The target is a peptide ABC transporter substrate-binding protein from Gammaproteobacteria, possibly just one domain of it: MRMRESDWKVFKRIRALALERFSQRILDECREICMKQTSSAHERYLELFRLIHERDKLIAAAFDRFSRSSAYMSLRLIRSMNLLTDAEVAELSAEAQEVTDPEG

The starting binder is a nanobody (VHH) of 119 residues: QVQLAETGGGLVQPGGARTLSCAASESILSFSVVGWYRQAPGKPRELVAEIFRYGYTNYGDSLKGRFTISRDNAANTVNLQMNNLAPEDTALYYCNALPIENEDGDDYWGQGTQVTVSS

Predicted structure:
Amino acid sequence: MRMRESDWKVFKRIRALALERFSQRILDECREICMKQTSSAHERYLELFRLIHERDKLIAAAFDRFSRSSAYMSLRLIRSMNLLTDAEVAELSAEAQEVTDPEG
Amino acid sequence: QVQLAETGGGLVQPGGARTLSCAASESILSFSVVGWYRQAPGKPRELVAEIFRYGYTNYGDSLKGRFTISRDNAANTVNLQMNNLAPEDTALYYCNALPIENEDGDDYWGQGTQVTVSS
């Protein structure tokens, strides 16, 4: 199903906001690892390495397919990760909100 | 306008190997994901393998480690190494790429290269 042009314009903007929010969450997680006083430096490095690799898979799934054909799947994943406000979701058409509802 | 060109197809005997290459008119580092898809007659197009800009790879479920995707920055190609080929691998193989900056929202596809595994 082809996305409406108005929904594509909204998607481009709210996707960028969501990516920034997710990126900040990842950076916060990285900071917590770096500051662990109960772990050696080598252990913290290994944990950070694993975290970045695991989070990169989520970025790839939700954000890296940036196209009209993938937009609904991307939106469904982004919404499931709680990266959008209710107001941002409400800017989408009713159809787009229904098909991208992570609970529906 | 991004253009993709596939090479490396042809006739292969069962158990054989083949490398497909996807060349792009722009740097392959300008894409967030480049992938290989295939379509056998009468079947839907399916994902074979894809590689993301940061190096993460993803493979279709039925390939059982026989196929490997890689990026060759010097050659500006994304390659699909296919090993232990069987008749069910016969298909038209397509390259697909998605730009990092994709204002228009379009996917880019090559014309495809045929791989035929003889019985």

Residues are numbered sequentially along each chain, without an antibody numbering scheme. All structures here are computer models, and effects on binding are predicted from their interfaces rather than measured.

The site centers on a target loop running from D64 to S67. A helix carrying D56, K57 and A60 leads into it, R68, S69 and S70 begin the next helix, and W8 and K12 lie on a helix near the N-terminus.

At the start, binder S32 in CDR1 meets target D64. In CDR2, E50 forms a salt bridge with target R65, while F52 and Y56 lie against the A60 region. CDR3 contacts the target from R65 through S69 and reaches W8 and K12. Each variant is built on and compared with the baseline, the best design up to that point.

## Variant 1: G105K

G105K, in CDR3, brings a large predicted loss. In the baseline, the backbone of binder G105 hydrogen-bonds to the backbone of target R68. With lysine, the binder cannot be placed reliably, so there are no new contacts to read. Glycine fits tight spaces and adopts backbone angles that other residues resist, and either property could matter here. The starting design remains the baseline.

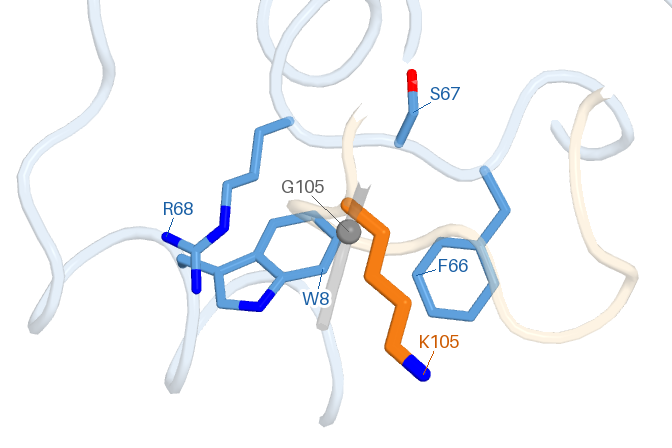
G105K laid onto the earlier design's pose near target W8, F66, S67 and R68, with the old side chain gray, the new one orange and target residues blue. Dashes in these pictures mark polar contacts in a single prediction; the text follows the consensus of the predictions, so the two can differ.

## Variant 2: Y56W

Y56W, in CDR2, leaves predicted binding essentially unchanged. The binder's tyrosine rests against target K57 and A60, whereas tryptophan keeps only K57. Either ring can lie along the nonpolar stem of a lysine, and the larger one appears to add nothing. Y56 stays.

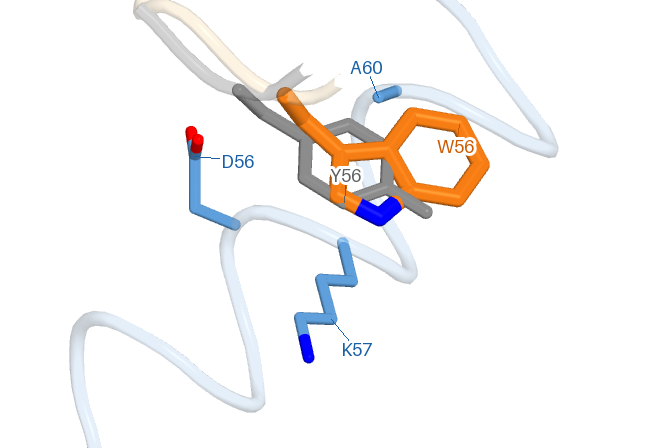
Y56W beside target D56, K57 and A60.

## Variant 3: S32G and I100V

Together, S32G in CDR1 and I100V in CDR3 give a predicted gain. Serine lies against target D64 and hydrogen-bonds to its backbone, while glycine only grazes that residue. Position 100 has little contact with target F66 before or after. Elsewhere, binder F52 gains contact with target R65.

Smaller side chains may let neighbors settle closer, but the contacts do not clearly explain the gain, and neither substitution can be credited alone. Both enter the baseline.

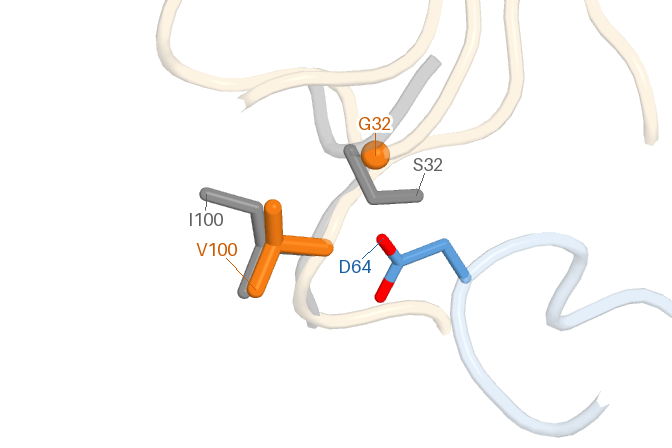
The S32G and I100V variant, with target D64.

## Variant 4: G105L

With G105L, the predicted loss is large. Glycine's backbone bond to target R68 gives way to a complex with no dependable arrangement. Leucine is uncharged, so lysine's charge is unlikely to be the whole problem at this position. G105 is kept.

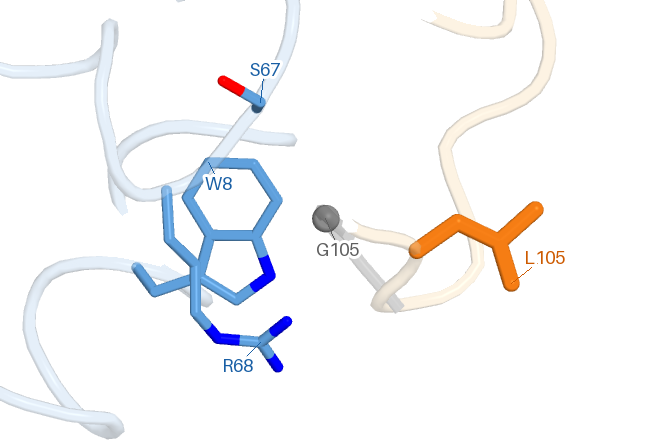
G105L near target W8, S67 and R68.

## Variant 5: G32D and G105A

Pairing G32D with G105A produces a large predicted loss. The baseline glycines brush target D64 and bond to the R68 backbone, respectively, but the variant's placement is too uncertain to interpret. Aspartate could be repelled by D64, and even alanine's methyl group could disturb CDR3. Either might be responsible, and neither is retained.

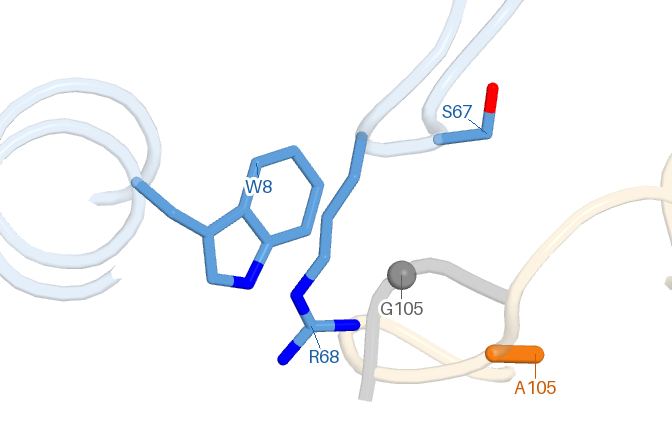
G105A, from the double variant, near target W8, S67 and R68.

## Variant 6: G105D

A large predicted loss follows G105D. An acidic residue might seem a natural partner for target R68, but the baseline interaction uses the arginine's backbone, and with aspartate no reliable binding geometry emerges. Positive, negative and nonpolar replacements fare alike, which points to shape or backbone conformation. The baseline stands.

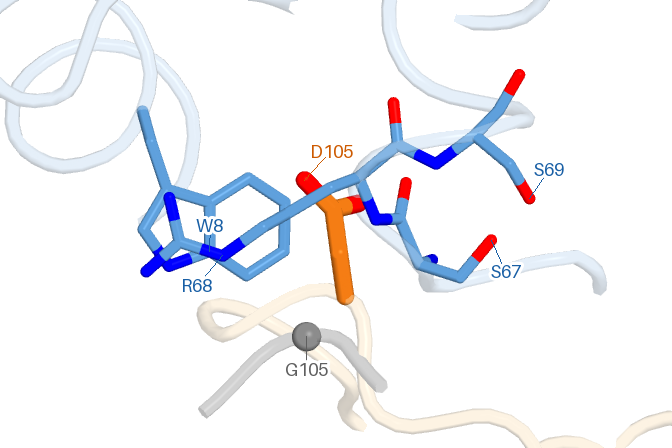
G105D laid onto the earlier design's pose near target W8, S67, R68 and S69.

## Variant 7: Y56K and L98Y

Y56K in CDR2 and L98Y in CDR3 yield a predicted loss. Lysine gives up the ring's packing against target K57 and A60, only skimming D56 and K57. Tyrosine at 98 touches target R65 and S67, as leucine does in the baseline. Binder V33 gains contact with target D64, while binder D107 loses its hydrogen bond to S67.

Trading a ring for a positive charge beside K57 is a plausible cost, though the two effects cannot be separated. Both substitutions are dropped.

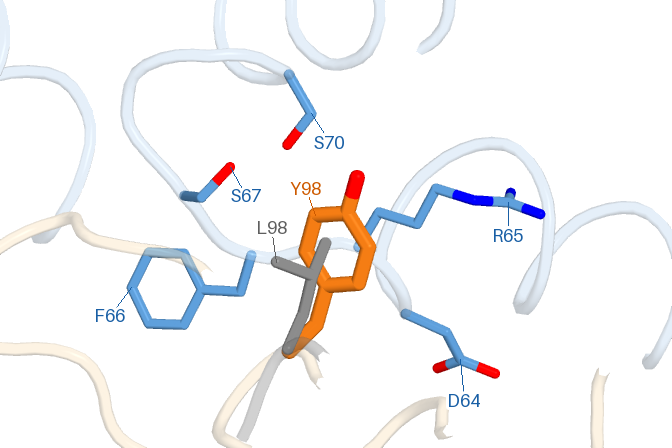
L98Y, from the double variant, among target D64, R65, F66, S67 and S70.

## Variant 8: F52R and E103D

The combination of F52R in CDR2 and E103D in CDR3 causes a large predicted loss. Phenylalanine covers target A60, D64 and R65. Arginine retains only A60, adding a hydrogen bond to its backbone. At 103, aspartate keeps the backbone bond to target K12 and forms a salt bridge with it, but loses the bond to W8.

The new polar contacts apparently do not repay what is lost, though either substitution could be at fault. The baseline is unchanged.

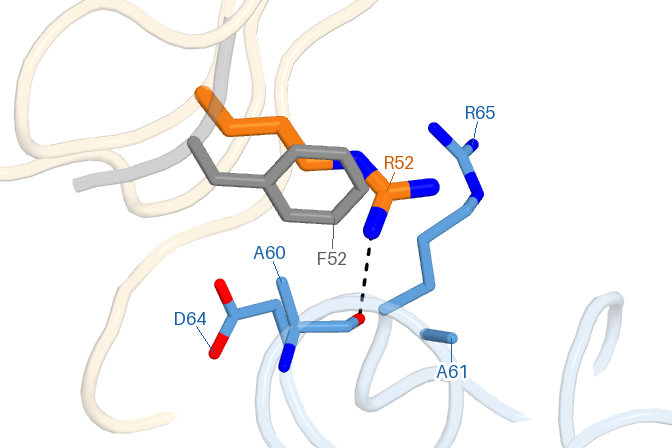
F52R, from the double variant, near target A60, A61, D64 and R65.

## Variant 9: Y54R

Y54R, in CDR2, delivers a large predicted gain. Tyrosine hardly reaches target D56. Arginine forms salt bridges with both D56 and D64 and lies against I59, A60 and D64. Binder V33 also gains contact with D64, and binder Y56 hydrogen-bonds to target D56, although L98 loses contact with S67.

The fit makes chemical sense: a long, partly nonpolar stem crosses the helix surface and brings a positive group to the acidic residues. This variant becomes the baseline.

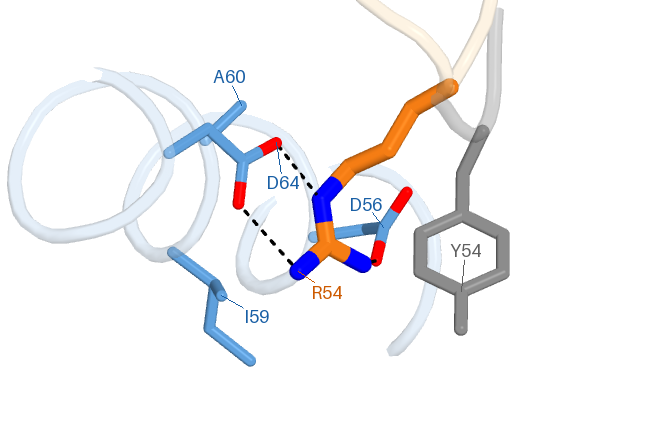
Y54R with target D56, I59, A60 and D64.

## Variant 10: F52I and N102L

F52I with N102L, in CDR2 and CDR3, results in a large predicted loss. In the baseline, F52 spans target A60, D64 and R65, while N102 rests on F66 and hydrogen-bonds to its backbone. The variant has no trustworthy bound arrangement. Isoleucine lacks a flat ring and leucine lacks a hydrogen-bonding side chain, so both are suspects. Neither is kept.

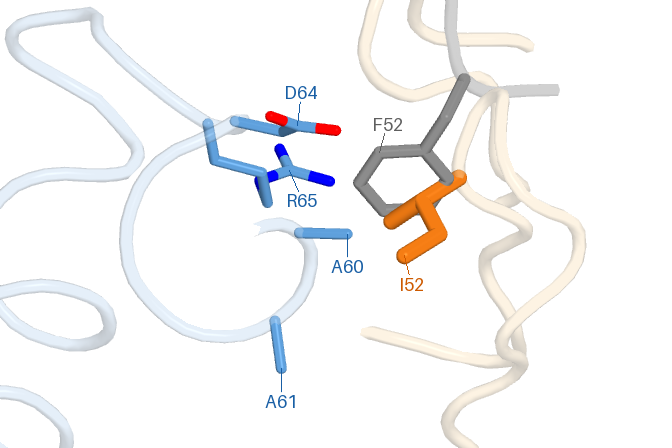
F52I, from the double variant, near target A60, A61, D64 and R65.

## Variant 11: F52Q

On its own, F52Q incurs a large predicted loss. Glutamine makes only glancing contact with target A60 and D64, where phenylalanine sits firmly and also reaches R65. Binder V33 loses D64, while L98 regains S67. A flexible polar side chain seems a poor replacement for a broad nonpolar face here. F52 remains.

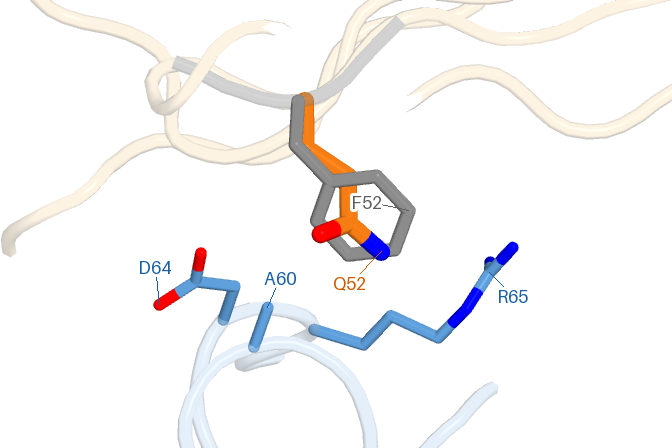
F52Q beside target A60, D64 and R65.

## Variant 12: L98N and E103D

L98N and E103D, both in CDR3, make no appreciable predicted difference. Asparagine keeps leucine's contact with target R65 and adds hydrogen bonds to S67, S70 and the F66 backbone. Aspartate preserves the backbone bonds to W8 and K12 but loses the K12 salt bridge.

Elsewhere, binder F52 loses R65, R54 loses I59, and D107 trades its hydrogen bond to S67 for simple contact. Gains and losses may cancel, and the pair is not carried forward.

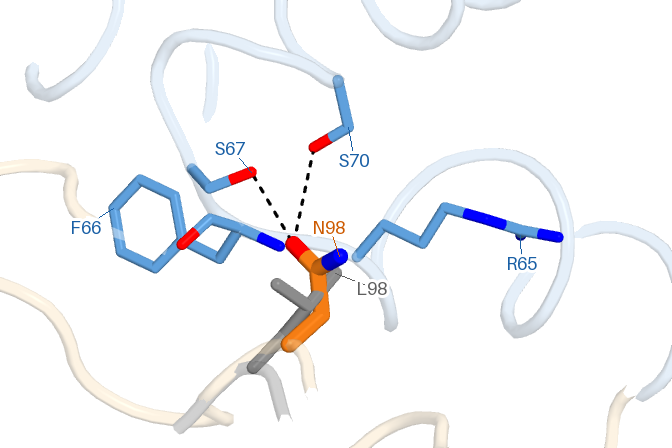
L98N, from the double variant, with target R65, F66, S67 and S70.

## Variant 13: L98H

L98H earns a predicted gain. Histidine maintains the contact with target R65 and adds a hydrogen bond to S67, while binder D107 loses its own bond to S67 and F52 loses contact with R65. A compact ring that can both pack and hydrogen-bond probably suits this polar loop, though the contacts alone do not show why the exchange is favorable. H98 joins the baseline.

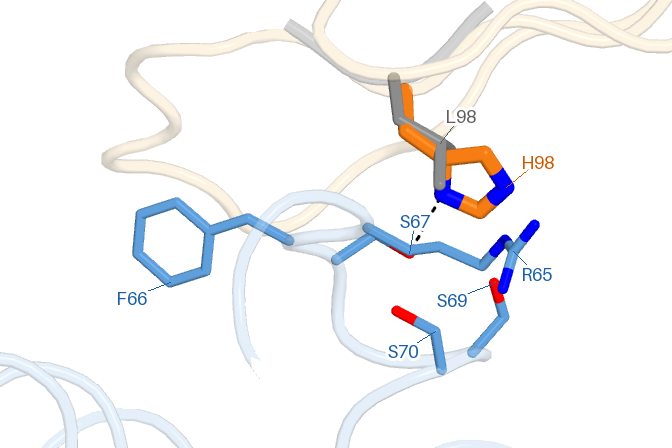
L98H among target R65, F66, S67, S69 and S70.

## Variant 14: G105N

For G105N, the result is a large predicted loss. The backbone bond to target R68 disappears, and asparagine only brushes F66, S67 and R68. The disruption spreads along CDR3: N102 loses its hold on target F66 and E103 its bond to W8, although P99 gains a backbone bond to F66.

Asparagine often tolerates glycine-like backbone angles, yet even it seems to shift this loop. G105 stays.

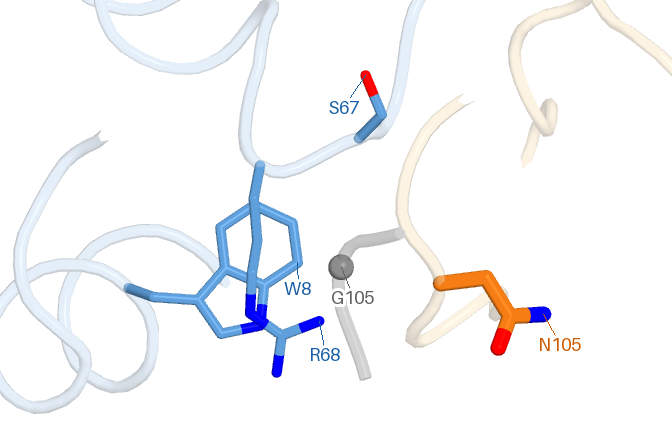
G105N near target W8, S67 and R68.

## Variant 15: F52I

Made alone, F52I gives a predicted loss. Isoleucine touches target A60 and D64 just as phenylalanine does, so the contacts do not explain the difference. A flat ring may cover this surface better than a branched chain, which would also fit the glutamine and arginine variants. The baseline keeps F52.

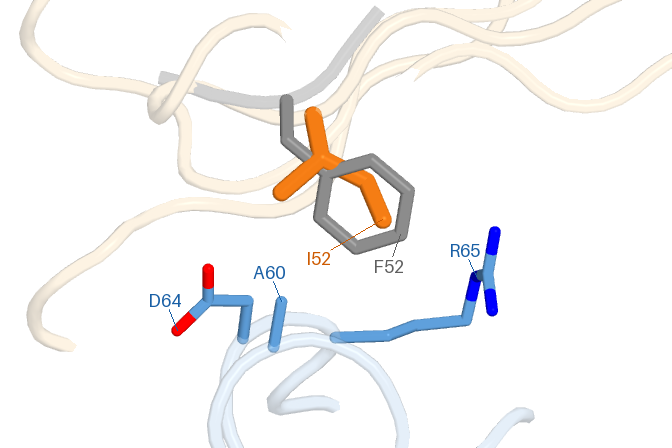
F52I beside target A60, D64 and R65.

## Variant 16: V33A and R54H

Predicted binding holds about level with V33A in CDR1 and R54H in CDR2. Alanine keeps valine's contact with target R65 but not D64. Histidine touches and hydrogen-bonds to target D56, giving up arginine's salt bridges and its packing along the helix. Binder Y56 loses its contacts with D56 and A60, while F52 regains R65.

So much lost contact at no clear cost is hard to explain. The surviving bond from position 54 to D56 may help, or V33A may compensate. Neither substitution is adopted.

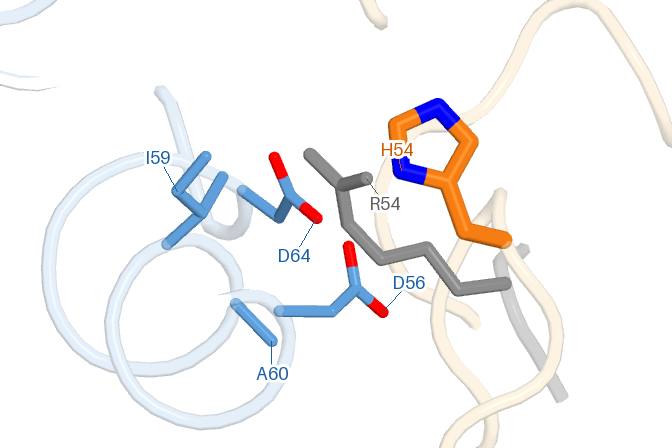
R54H, from the double variant, with target D56, I59, A60 and D64.

## Variant 17: G32P

G32P leads to a large predicted loss. Proline sits closer against target D64 than glycine does, but over in CDR3, binder E103 loses its backbone bond to W8 and its salt bridge with K12. The rigid proline may reshape CDR1 and shift how the whole binder sits. G32 is retained.

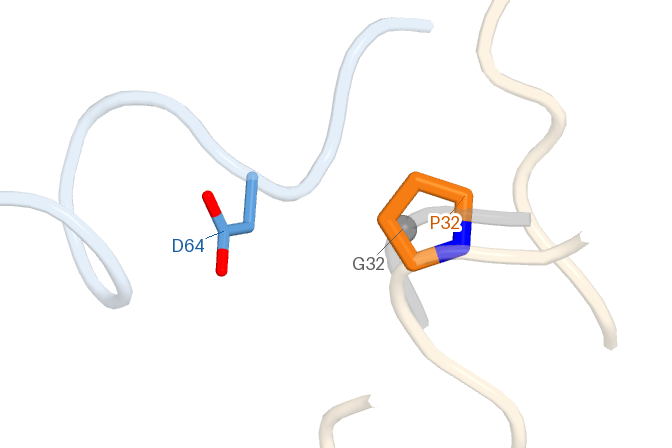
G32P next to target D64.

## Variant 18: R54V

Substituting R54V brings a predicted loss. Arginine bridges target D56 and D64, whereas the short, nonpolar valine has no consistent contact with the target. Binder V33 also loses D64, and Y56 loses its hydrogen bond to D56. Position 54 therefore appears to support its neighbors too. R54 stays.

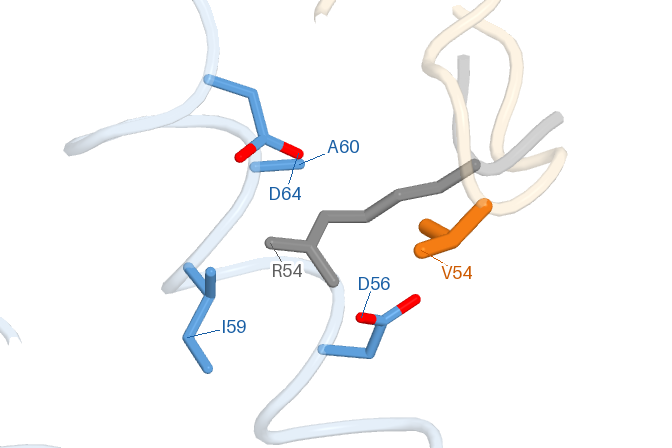
R54V near target D56, I59, A60 and D64.

## Variant 19: R54K

R54K comes out roughly even in predicted binding. Lysine preserves the salt bridges with target D56 and D64 and rests against D56, although arginine's packing along I59, A60 and D64 is gone and binder V33 loses D64. Reaching the acidic residues seems more important than that packing. The baseline keeps R54.

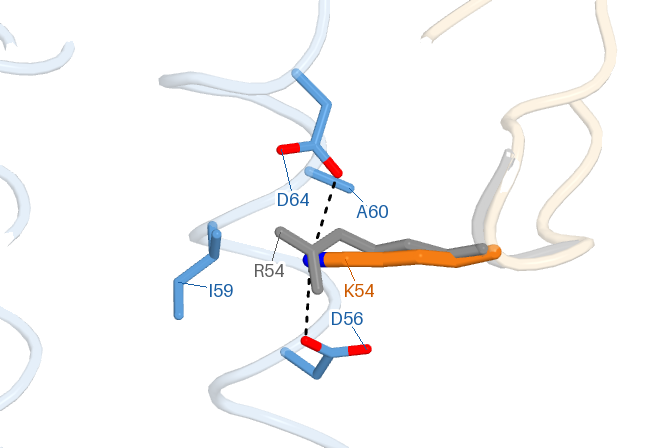
R54K with target D56, I59, A60 and D64.

## The final design

The best design overall is variant 13, carrying S32G, Y54R, L98H and I100V. It shows a large predicted gain over the start, and its interface is modelled with confidence.

Its sequence is: QVQLAETGGGLVQPGGARTLSCAASESILSFGVVGWYRQAPGKPRELVAEIFRRGYTNYGDSLKGRFTISRDNAANTVNLQMNNLAPEDTALYYCNAHPVENEDGDDYWGQGTQVTVSS

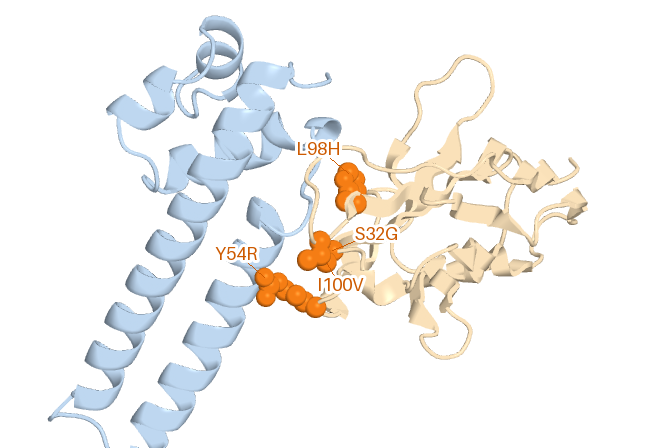
The whole final complex, with the target pale blue, the binder pale orange and side chains that differ from the start as orange spheres.

## What this target wants from a binder

Along the target's D56 to D64 stretch, the predictions favor a side chain at binder position 54 that can bond to D56. Arginine and lysine also reach D64, histidine holds level alongside V33A, and tyrosine and valine do less well. Next to it, they favor phenylalanine at 52 over A60 and D64, and an aromatic residue at 56 against K57.

At the target loop, they favor histidine at 98, touching R65 and bonding to S67, and above all glycine at 105, pairing with the R68 backbone. Glycine at 32 and valine at 100 are favored as a pair.

The modelled interface also relies on binder E50 and V33 at target R65, N102 at F66, E103 at W8 and K12, D104 at R68, D106 at R2, and D107 at S67 and S69. Acidic and hydrogen-bonding groups suit this largely basic, polar surface, though none of these positions is tested alone.

The predictions argue against adding a side chain at 105, replacing the ring at 52, putting proline at 32, or using a short nonpolar residue at 54.